Substitutions in an antibody Fv against the metallochaperone ArsD

The target was the arsenite efflux transporter metallochaperone ArsD from Pseudomonadota.

Target sequence: MKKLEIYDPAMCCSTGVCGPEVDPVLVQFAADLKWVAEQGVTVQRYNLGQEPQAFAANADVVKQMATGMDRLPVVLVDGEIVSAGIYLTRAQLAHKLGLA

Starting Fv, with heavy and light chains each numbered sequentially: VH: QVQLVQSGAEMKKPGSSVKVSCKASGGTFSNYSTDWVRQAPGQGLEWMGGIMPLLGILKYAEKFQGRLTITADRATNTAYMELSSLRFEDTAIYYCARADLGLGRGLQLAYWGQGTLVTVSS VL: DIVMTQSPLSLPVTPGEPASISCRSNQSLLLSNGKSALNWYLQRPGQSPQVLIYFASKRYPGVPDRFSGSGSGTDFTLKISRVEAEDVGVYYCMQNLRYPYTFGPGTKVDIK

A model of the two together, with the target as the first chain:
């Protein structure tokens, strides 16, 4: 079973519906992650503003953050980084997960 | 080797505010944190909030939201907490603490100030 | 919020004998690396807290090896293999998995 992990920058929530404005990229990404989970993938998501310990516990994530905060989000498939600094599209997620 | 020195004890009236400083010396300042923990007389430890400026983290426990302000001044290596609208139950020792940000050390609160007694009485 | 509990709340001890303190969380503290976000502190009378254990089982540098931590997920134990007089104080477990960080109620260790 594939595992997808997302380490998000500090933000009020991961859905993109937080405060007075809606972030459509985050809304779409949350929907895409739901679709990924329906394909049998284990999805785990961490928010730096809520769970900094999860970030500190992953040395590869810490290395990305040391080069700059614009390296978040960091996305891992089966423990290996597959992207940093961007929110992948559904097609990109499917490709990285071997679902295409 | 990190030392945290806090400002002195405060006597306050209900409804007023208190500002407590926490100055760090020694150690590395590139990725520092400050957490605030209080202890009412005869009671346990209560986390109030924390700041990690370089990571964009500023967080308050919900019960203090709206009354507590945490700031940091990197030029002087000093963090502050200010608690407004003081009540009798805010009488406590207020500690600043700093997470150990060393790789593999898990962000535990490893360095503690000496504590600042704040007494709220009429 | 993650609720932490401890037992016993008061622990009279005899010097030279072992002691054991239990800590529980109402949610798993497990991290992706298999470690748990659980820390142990000792507060000696009149002093600031000091860290003893992090990641449930790792001794902080300078902490005597008579202190050991074990457990994972939701159930944790701090053991003192041979209690010494300077071990008197209140022991707290604390989770730092997610904000707000929360402490257990404390276990007061005293000499009989």
């Amino acid at each position: 079973m594939k595992k997808l992990e997302i380490y998000d920058p500090a933000m009020c929530c991961s859905t993109g519906v937080c405060g007075p404005e809606v972030d459509p990229v985050l809304v779409q990404f949350a929907a895409d992650l739901k679709w990924v989970a329906e394909q049998g993938v284990t999805v785990q998501r961490y928010n730096l503003g809520q769970e900094p310990q999860a970030f500190a516990a992953n040395a590869d994530v810490v290395k990305q953050m040391a080069t700059g905060m614009d390296r978040l989000p960091v996305v891992l498939v089966d423990g290996e980084i597959v992207s940093a600094g961007i929110y992948l599209t559904r097609a990109q997620l499917a490709h990285k997960l071997g679902l295409a | 080797q990190v030392q945290l020195v806090q400002s002195g004890a405060e006597m306050k009236k209900p409804g007023s505010s208190v500002k407590v400083s926490c100055k760090a010396s020694g150690g590395t300042f590139s990725n520092y944190s400050t957490d605030w923990v209080r202890q009412a007389p005869g009671q346990g430890l209560e986390w109030m909030g924390g700041i990690m400026p370089l990571l964009g983290i500023l967080k308050y426990a919900e019960k203090f939201q709206g009354r507590l302000t945490i700031t940091a001044d990197r030029a002087t290596n000093t963090a502050y907490m200010e608690l407004s609208s003081l009540r009798f139950e805010d009488t406590a020792i207020y500690y600043c603490a700093r997470a150990d940000l060393g790789l593999g050390r898990g962000l535990q609160l490893a360095y503690w100030g000496q504590g600042t007694l704040v007494t709220v009485s009429s | 919020d993650i609720v932490m509990t401890q037992s016993p709340l008061s622990l009279p001890v005899t010097p030279g004998e072992p002691a054991s303190i239990s800590c529980r969380s109402n949610q798993s503290l497990l991290l992706s690396n298999g470690k748990s976000a659980l820390n142990w502190y000792l507060q000696r009378p009149g002093q600031s807290p000091q860290v003893l254990i992090y990641f449930a089982s790792k001794r902080y540098p300078g902490v005597p090896d008579r202190f050991s931590g074990s457990g994972s997920g939701t159930d944790f134990t701090l053991k003192i293999s041979r209690v010494e007089a300077e071990d008197v104080g209140v022991y707290y477990c604390m989770q730092n998995l997610r904000y707000p960080y929360t402490f257990g109620p404390g276990t007061k260790v005293d000499i009989k």

All structures and binding outcomes here were predicted by computer, and none was measured experimentally.

The first step paired heavy Gly106→Asn with heavy Leu107→Tyr in CDR-H3 and came out behind the baseline, the starting Fv, in the prediction. Gly106 had hydrogen bonded through its backbone to target Gln53, while Leu107 lay against Pro52, Gln53 and Ala56 of the same helix. The variant could not be placed reliably, perhaps because the larger side chains crowded that helix.

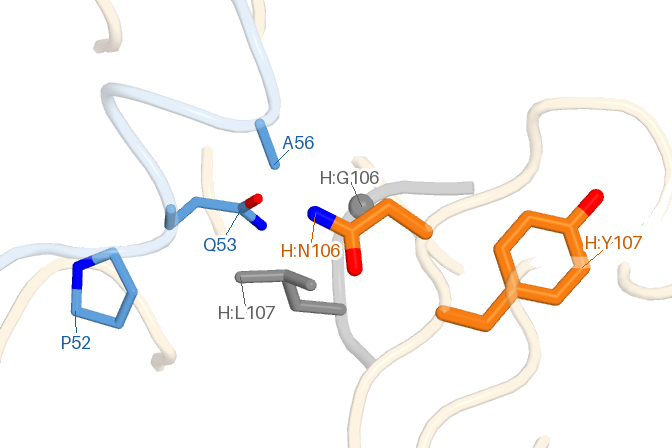
Heavy Gly106→Asn and Leu107→Tyr overlaid on the earlier pose by target Pro52, Gln53 and Ala56, with old side chains gray, new ones orange and target residues blue. Dashes in these pictures mark polar contacts in a single prediction; some don't hold up in repeat predictions, and the text doesn't count them.

Light Ser32→Arg, in CDR-L1, was predicted to diminish binding. The serine had only grazed Tyr7 on a target strand, and with arginine no dependable binding mode emerged.

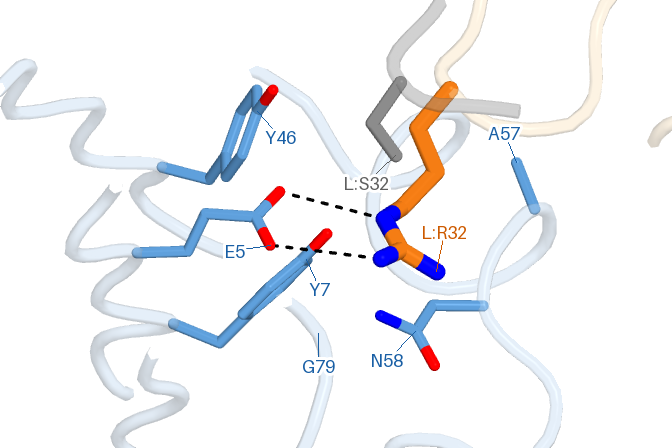
Light Ser32→Arg with target residues including Glu5, Tyr7 and Tyr46.

Light Ser32→Asp was disfavored by the calculation, again leaving the pose uncertain. Since both charges fared poorly, this position may need a small, neutral side chain.

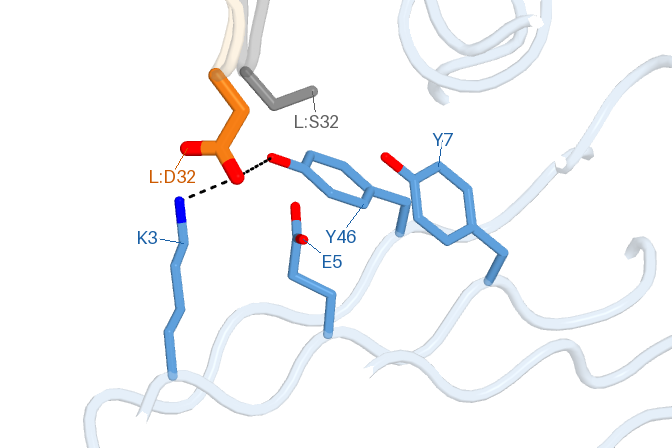
Light Ser32→Asp with target Lys3, Glu5, Tyr7 and Tyr46.

Heavy Leu103→Asn, in CDR-H3, was predicted to destabilize the complex. The leucine had made no lasting contact with ArsD and the variant had no clear pose, so contacts did not explain the result.

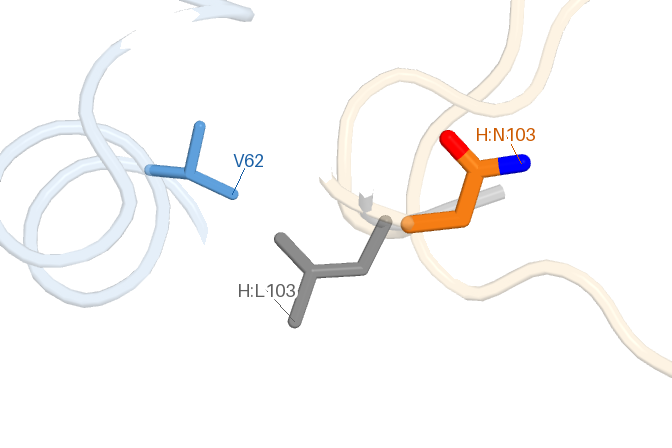
Heavy Leu103→Asn with target Val62.

With heavy Leu54→Asn and heavy Gly106→Arg, the Fv was predicted to bind more weakly. Leu54, in CDR-H2, had just brushed target Met69, whereas Gly106 had bonded to Gln53. Arginine may have been too bulky there, but the unresolved pose left either substitution suspect.

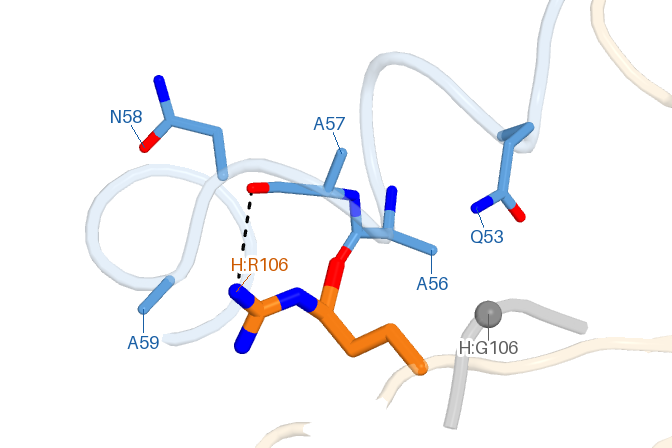
Heavy Gly106→Arg with target Gln53 and Ala56 through Ala59.

Heavy Lys59→Thr in CDR-H2, together with light Asn96→Val in CDR-L3, came out behind in the prediction. The original residues had hydrogen bonded to target Gln50 and Gln53, respectively, and the variant found no convincing fit. Threonine lacks lysine's reach, and a valine side chain cannot hydrogen bond.

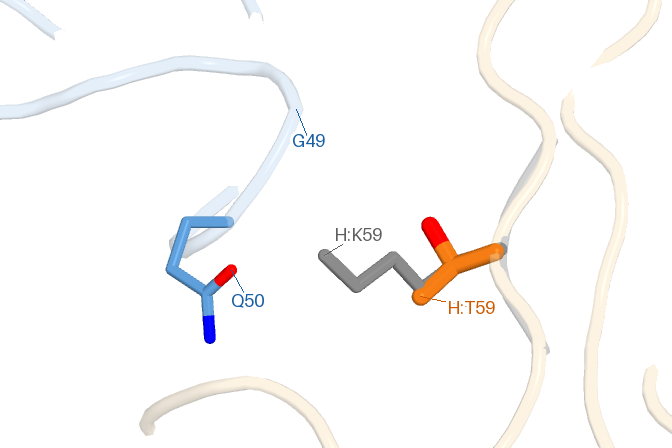
Heavy Lys59→Thr overlaid on the earlier pose by target Gly49 and Gln50.

The calculation disfavored heavy Gly106→Thr combined with light Tyr99→His. Tyr99, in CDR-L3, had rested on target Gly49, Gln50 and Pro52 and formed backbone hydrogen bonds with Gln50. Histidine's smaller, more polar ring might cover that patch less well, though the pair gave no trustworthy pose to examine.

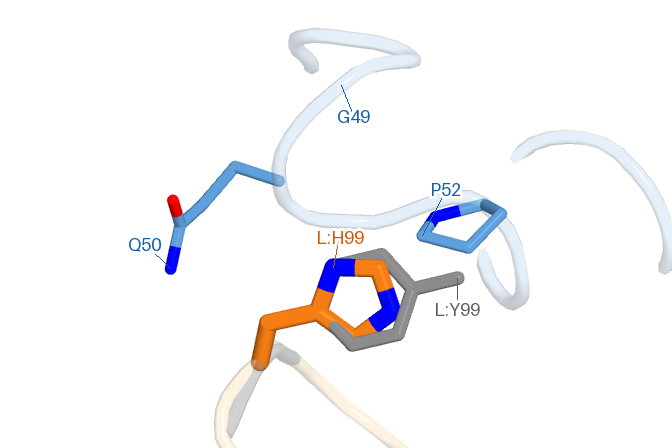
Light Tyr99→His overlaid on the earlier pose by target Gly49, Gln50 and Pro52.

The next step combined heavy Gly106→Phe with light Asn96→Asp, Leu97→Tyr and Tyr99→Met, and was predicted to diminish binding. Leu97 had only skimmed target Gln50, Glu51 and Gln53, but the other three had all hydrogen bonded to that stretch. No well-defined complex emerged, and no single substitution could be blamed.

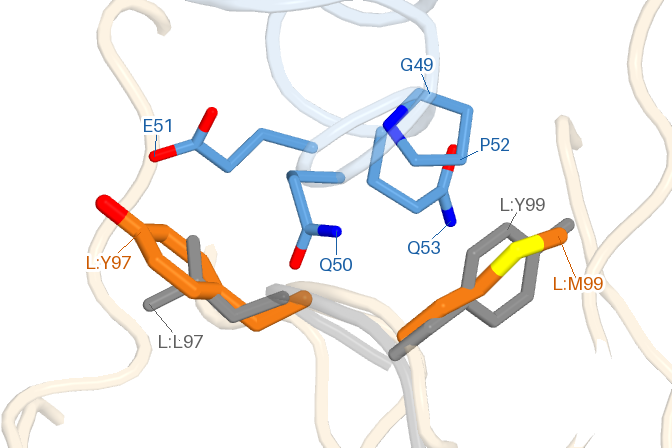
Light Tyr99→Met and Leu97→Tyr with target Gly49 through Gln53.

Light Ser36→Asn, in CDR-L1, was predicted to boost binding greatly and became the baseline. Neither residue touched the target consistently. However, light Leu31 moved from target Gln53 and Ala57 to Tyr46 and Ala54, and heavy Leu107 took over from Gly106 in bonding to Gln53 through its backbone. The asparagine may have acted indirectly, by reshaping its loop.

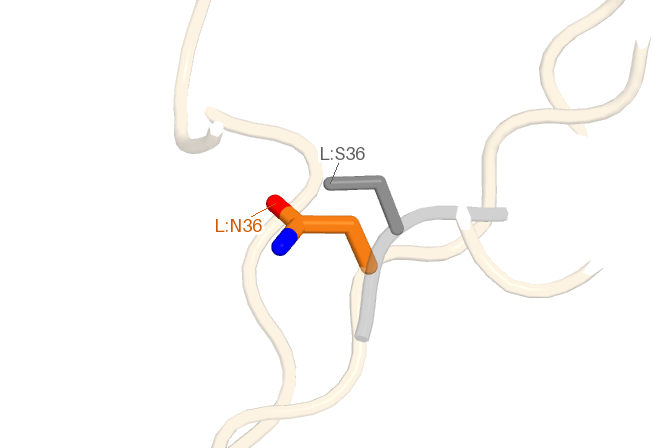
Light Ser36→Asn, with no target residue near enough to draw.

Heavy Gly106→Thr, now alone, came out far behind the new baseline in the prediction. The glycine had made only glancing contact with target Gln53 and Ala56, yet threonine left the Fv without a reliable pose. This suggested that the loop needed glycine's small size or backbone freedom.

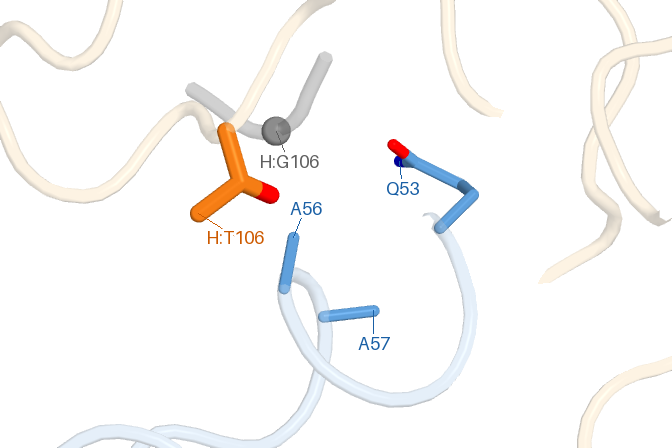
Heavy Gly106→Thr with target Gln53, Ala56 and Ala57.

Heavy Leu55→Ile with light Tyr99→Trp was predicted to destabilize the complex. In CDR-H2, Leu55 had leaned on target Met65 and Met69; isoleucine kept Met69 but traded Met65 for Leu48. Tryptophan preserved the hydrogen bonds to Gln50 and the contacts with Gly49 and Pro52, but no longer nestled against Gln50. Both substitutions kept the chemical class, so shape probably mattered.

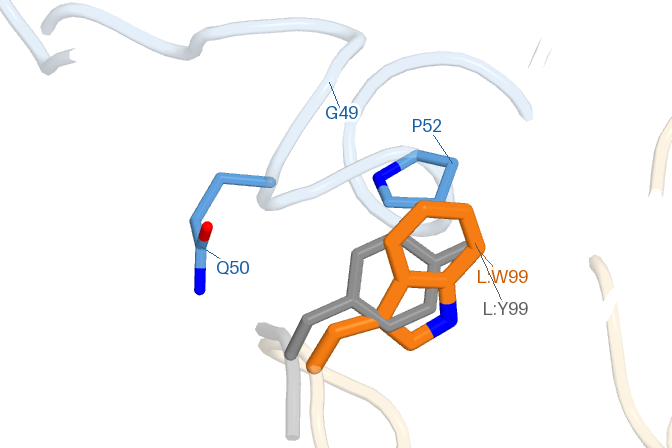
Light Tyr99→Trp with target Gly49, Gln50 and Pro52.

Heavy Leu54→Thr and heavy Leu103→Pro were together favored by the calculation and carried forward. Neither position engaged ArsD steadily before or after. Proline may have stiffened CDR-H3, but the contacts offered no explanation.

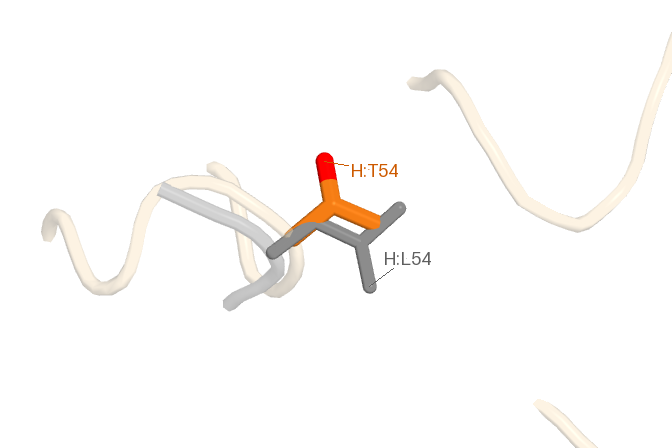
Heavy Leu54→Thr, with no target residue near enough to draw.

Light Tyr99→Asp was predicted to bind far more weakly. Aspartate held none of tyrosine's contacts with target Gly49, Gln50 and Pro52, and the Fv shifted. Heavy Lys59 lost its bond to Gln50, and light Leu31 left Tyr46 and Ala54 for Glu51. New contacts from heavy Ile57 to Pro52 and heavy Gly106 to Ala56 did not compensate. A short, charged side chain apparently could not replace the ring as an anchor.

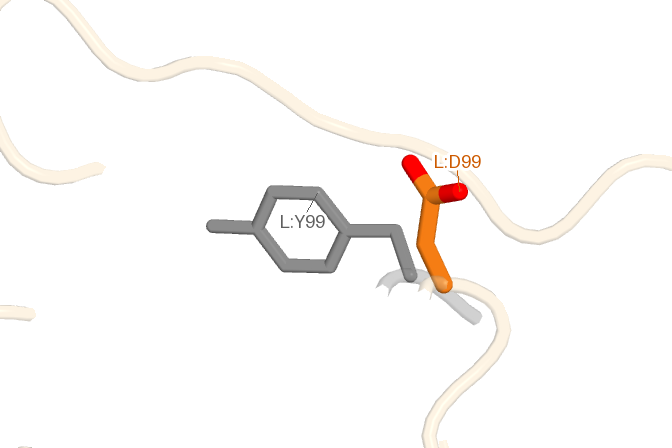
Light Tyr99→Asp with the old binder overlaid on the new pose and no target residue near enough to draw.

Heavy Leu55→Tyr plus heavy Ala99→Ser came out ahead in the prediction and became the baseline. Tyr55 kept leucine's contacts with target Met65 and Met69, and aromatic rings generally pair well with methionine. Heavy position 99, in CDR-H3, stayed clear of ArsD. Heavy Gly106 gained a backbone bond with Ala56 and light Asn96 a bond to Gln53. Meanwhile, heavy Lys59 and light Tyr99 each lost a bond to Gln50, and light Phe55 left Gln53. Neither substitution could be credited alone.

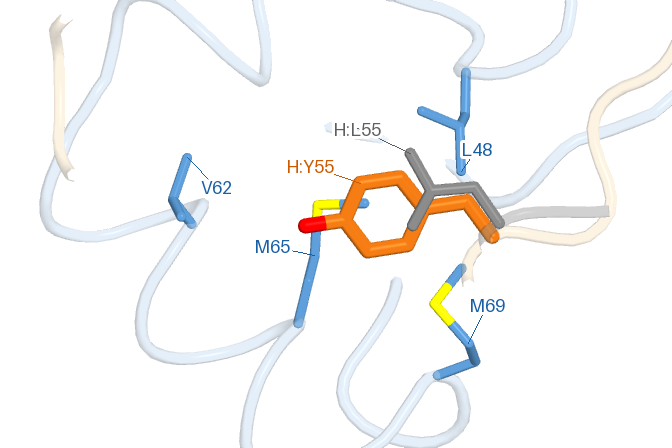
Heavy Leu55→Tyr with target Leu48, Val62, Met65 and Met69.

Heavy Gly106→Met with light Lys35→Met, in CDR-L1, was strongly disfavored by the calculation. Met106 pressed on target Ala56 and bonded through its backbone to Gln53, replacing glycine's bond with Ala56. Met35 could not reproduce lysine's hydrogen bond to the Ala57 backbone. Heavy Leu107 lost its hold on Pro52 and Gln53, suggesting that its new neighbor had displaced it. Added contacts from heavy Tyr55 to Leu48, and from light Leu31 and Asn33 to Ala57, did not make up the difference.

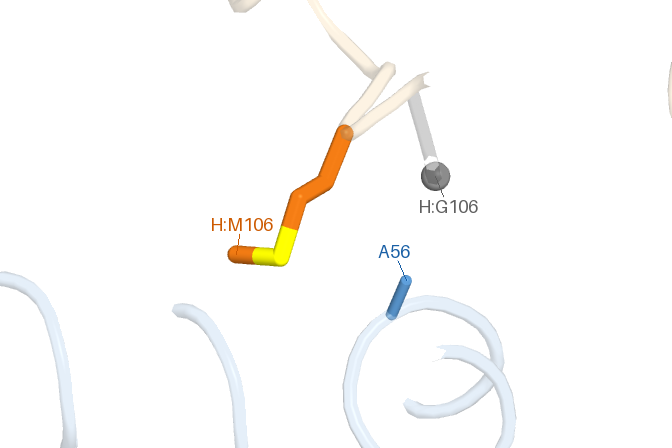
Heavy Gly106→Met with target Ala56, the old binder overlaid on the new pose.

Four heavy substitutions, Phe29→Ser and Asn31→Asp in CDR-H1 with Leu101→Ile and Ala110→Asp in CDR-H3, were predicted to stabilize the complex and were kept. Only position 101 reached ArsD: leucine had brushed Ala56 and Val62, and isoleucine brushed just Val62. Elsewhere, heavy Pro103 settled against target Lys63, heavy Arg105 gained a backbone bond with Ala56, and heavy Lys59 regained Gln50, although light Asn96 lost its bond to Gln53. The group may have helped by repositioning CDR-H3.

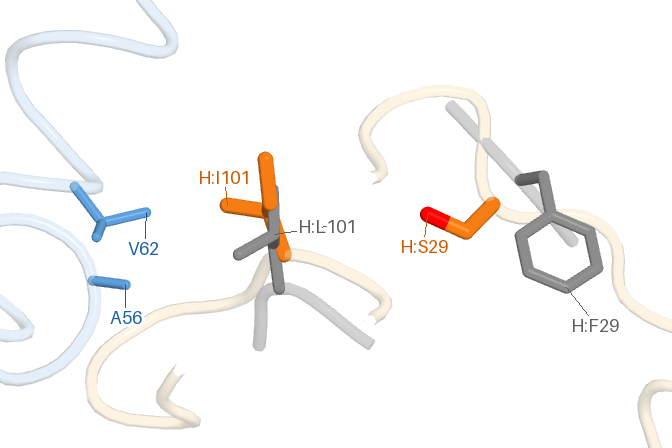
Heavy Leu101→Ile and Phe29→Ser with target Ala56 and Val62.

Heavy Tyr55→Gly with light Leu31→Asp, Ser32→Asn and Asn96→Pro was predicted to diminish binding sharply, and no credible pose remained. Tyr55 had covered target Leu48, Met65 and Met69, Leu31 had rested on Tyr46 and Ala54, and Asn96 had touched Gln53. By now Ser32 had hydrogen bonded to Lys3, Glu5, Tyr7 and Tyr46 on the target's strands. Removing two hydrophobic side chains while disturbing this network probably cost too much.

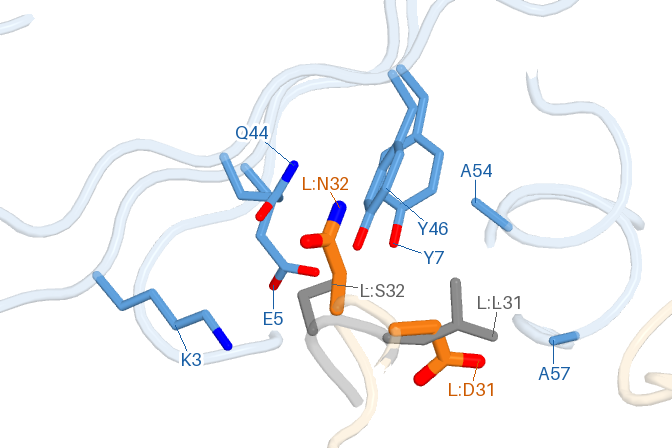
Light Ser32→Asn and Leu31→Asp overlaid on the earlier pose by target residues including Glu5, Tyr7, Tyr46 and Ala54.

The best design carried light Asn36 and heavy Ser29, Asp31, Thr54, Tyr55, Ser99, Ile101, Pro103 and Asp110. It came out far ahead of the starting Fv in the prediction, with a confidently modelled interface.

Its sequence: VH: QVQLVQSGAEMKKPGSSVKVSCKASGGTSSDYSTDWVRQAPGQGLEWMGGIMPTYGILKYAEKFQGRLTITADRATNTAYMELSSLRFEDTAIYYCARSDIGPGRGLQLDYWGQGTLVTVSS VL: DIVMTQSPLSLPVTPGEPASISCRSNQSLLLSNGKNALNWYLQRPGQSPQVLIYFASKRYPGVPDRFSGSGSGTDFTLKISRVEAEDVGVYYCMQNLRYPYTFGPGTKVDIK

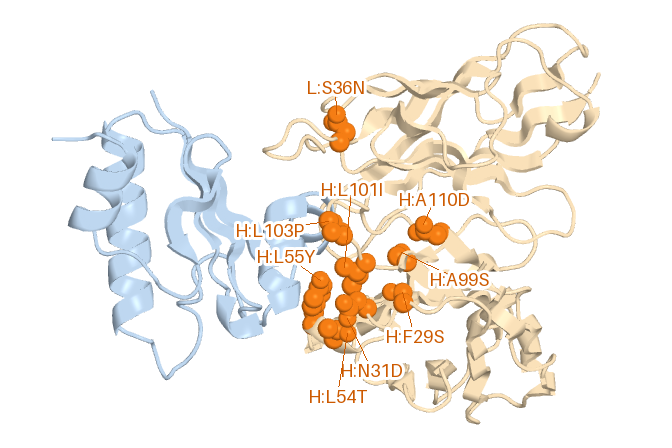
The final complex, with ArsD pale blue, the Fv pale orange and side chains that differ from the start as orange spheres.

Against ArsD, the predictions favored an aromatic anchor at light 99, with tyrosine covering target Gly49, Gln50 and Pro52. Long polar side chains flanked it, heavy Lys59 bonding to Gln50 and light Arg98 forming a salt bridge with Glu51. Hydrophobic side chains suited heavy 55, where tyrosine met Leu48, Met65 and Met69, and light 31, where leucine met Tyr46 and Ala54.

Along the target's helices, the favored arrangement kept glycine at heavy 106 and leucine at heavy 107, with backbone bonds from CDR-H3 to Gln53 and Ala56, and heavy Pro103 against Ala59, Val62 and Lys63. In the light chain, it placed a small, neutral serine at 32 against the strands, hydrogen bond donors at 33 and 35 toward the Ala57 backbone, and asparagine at 36 behind the interface.

The calculations argued against any added side chain at heavy 106, charge at light 32 and aspartate at light 99. Every step that came out ahead in the prediction preserved the chemistry of the main contacts and changed mostly residues with little or no direct contact.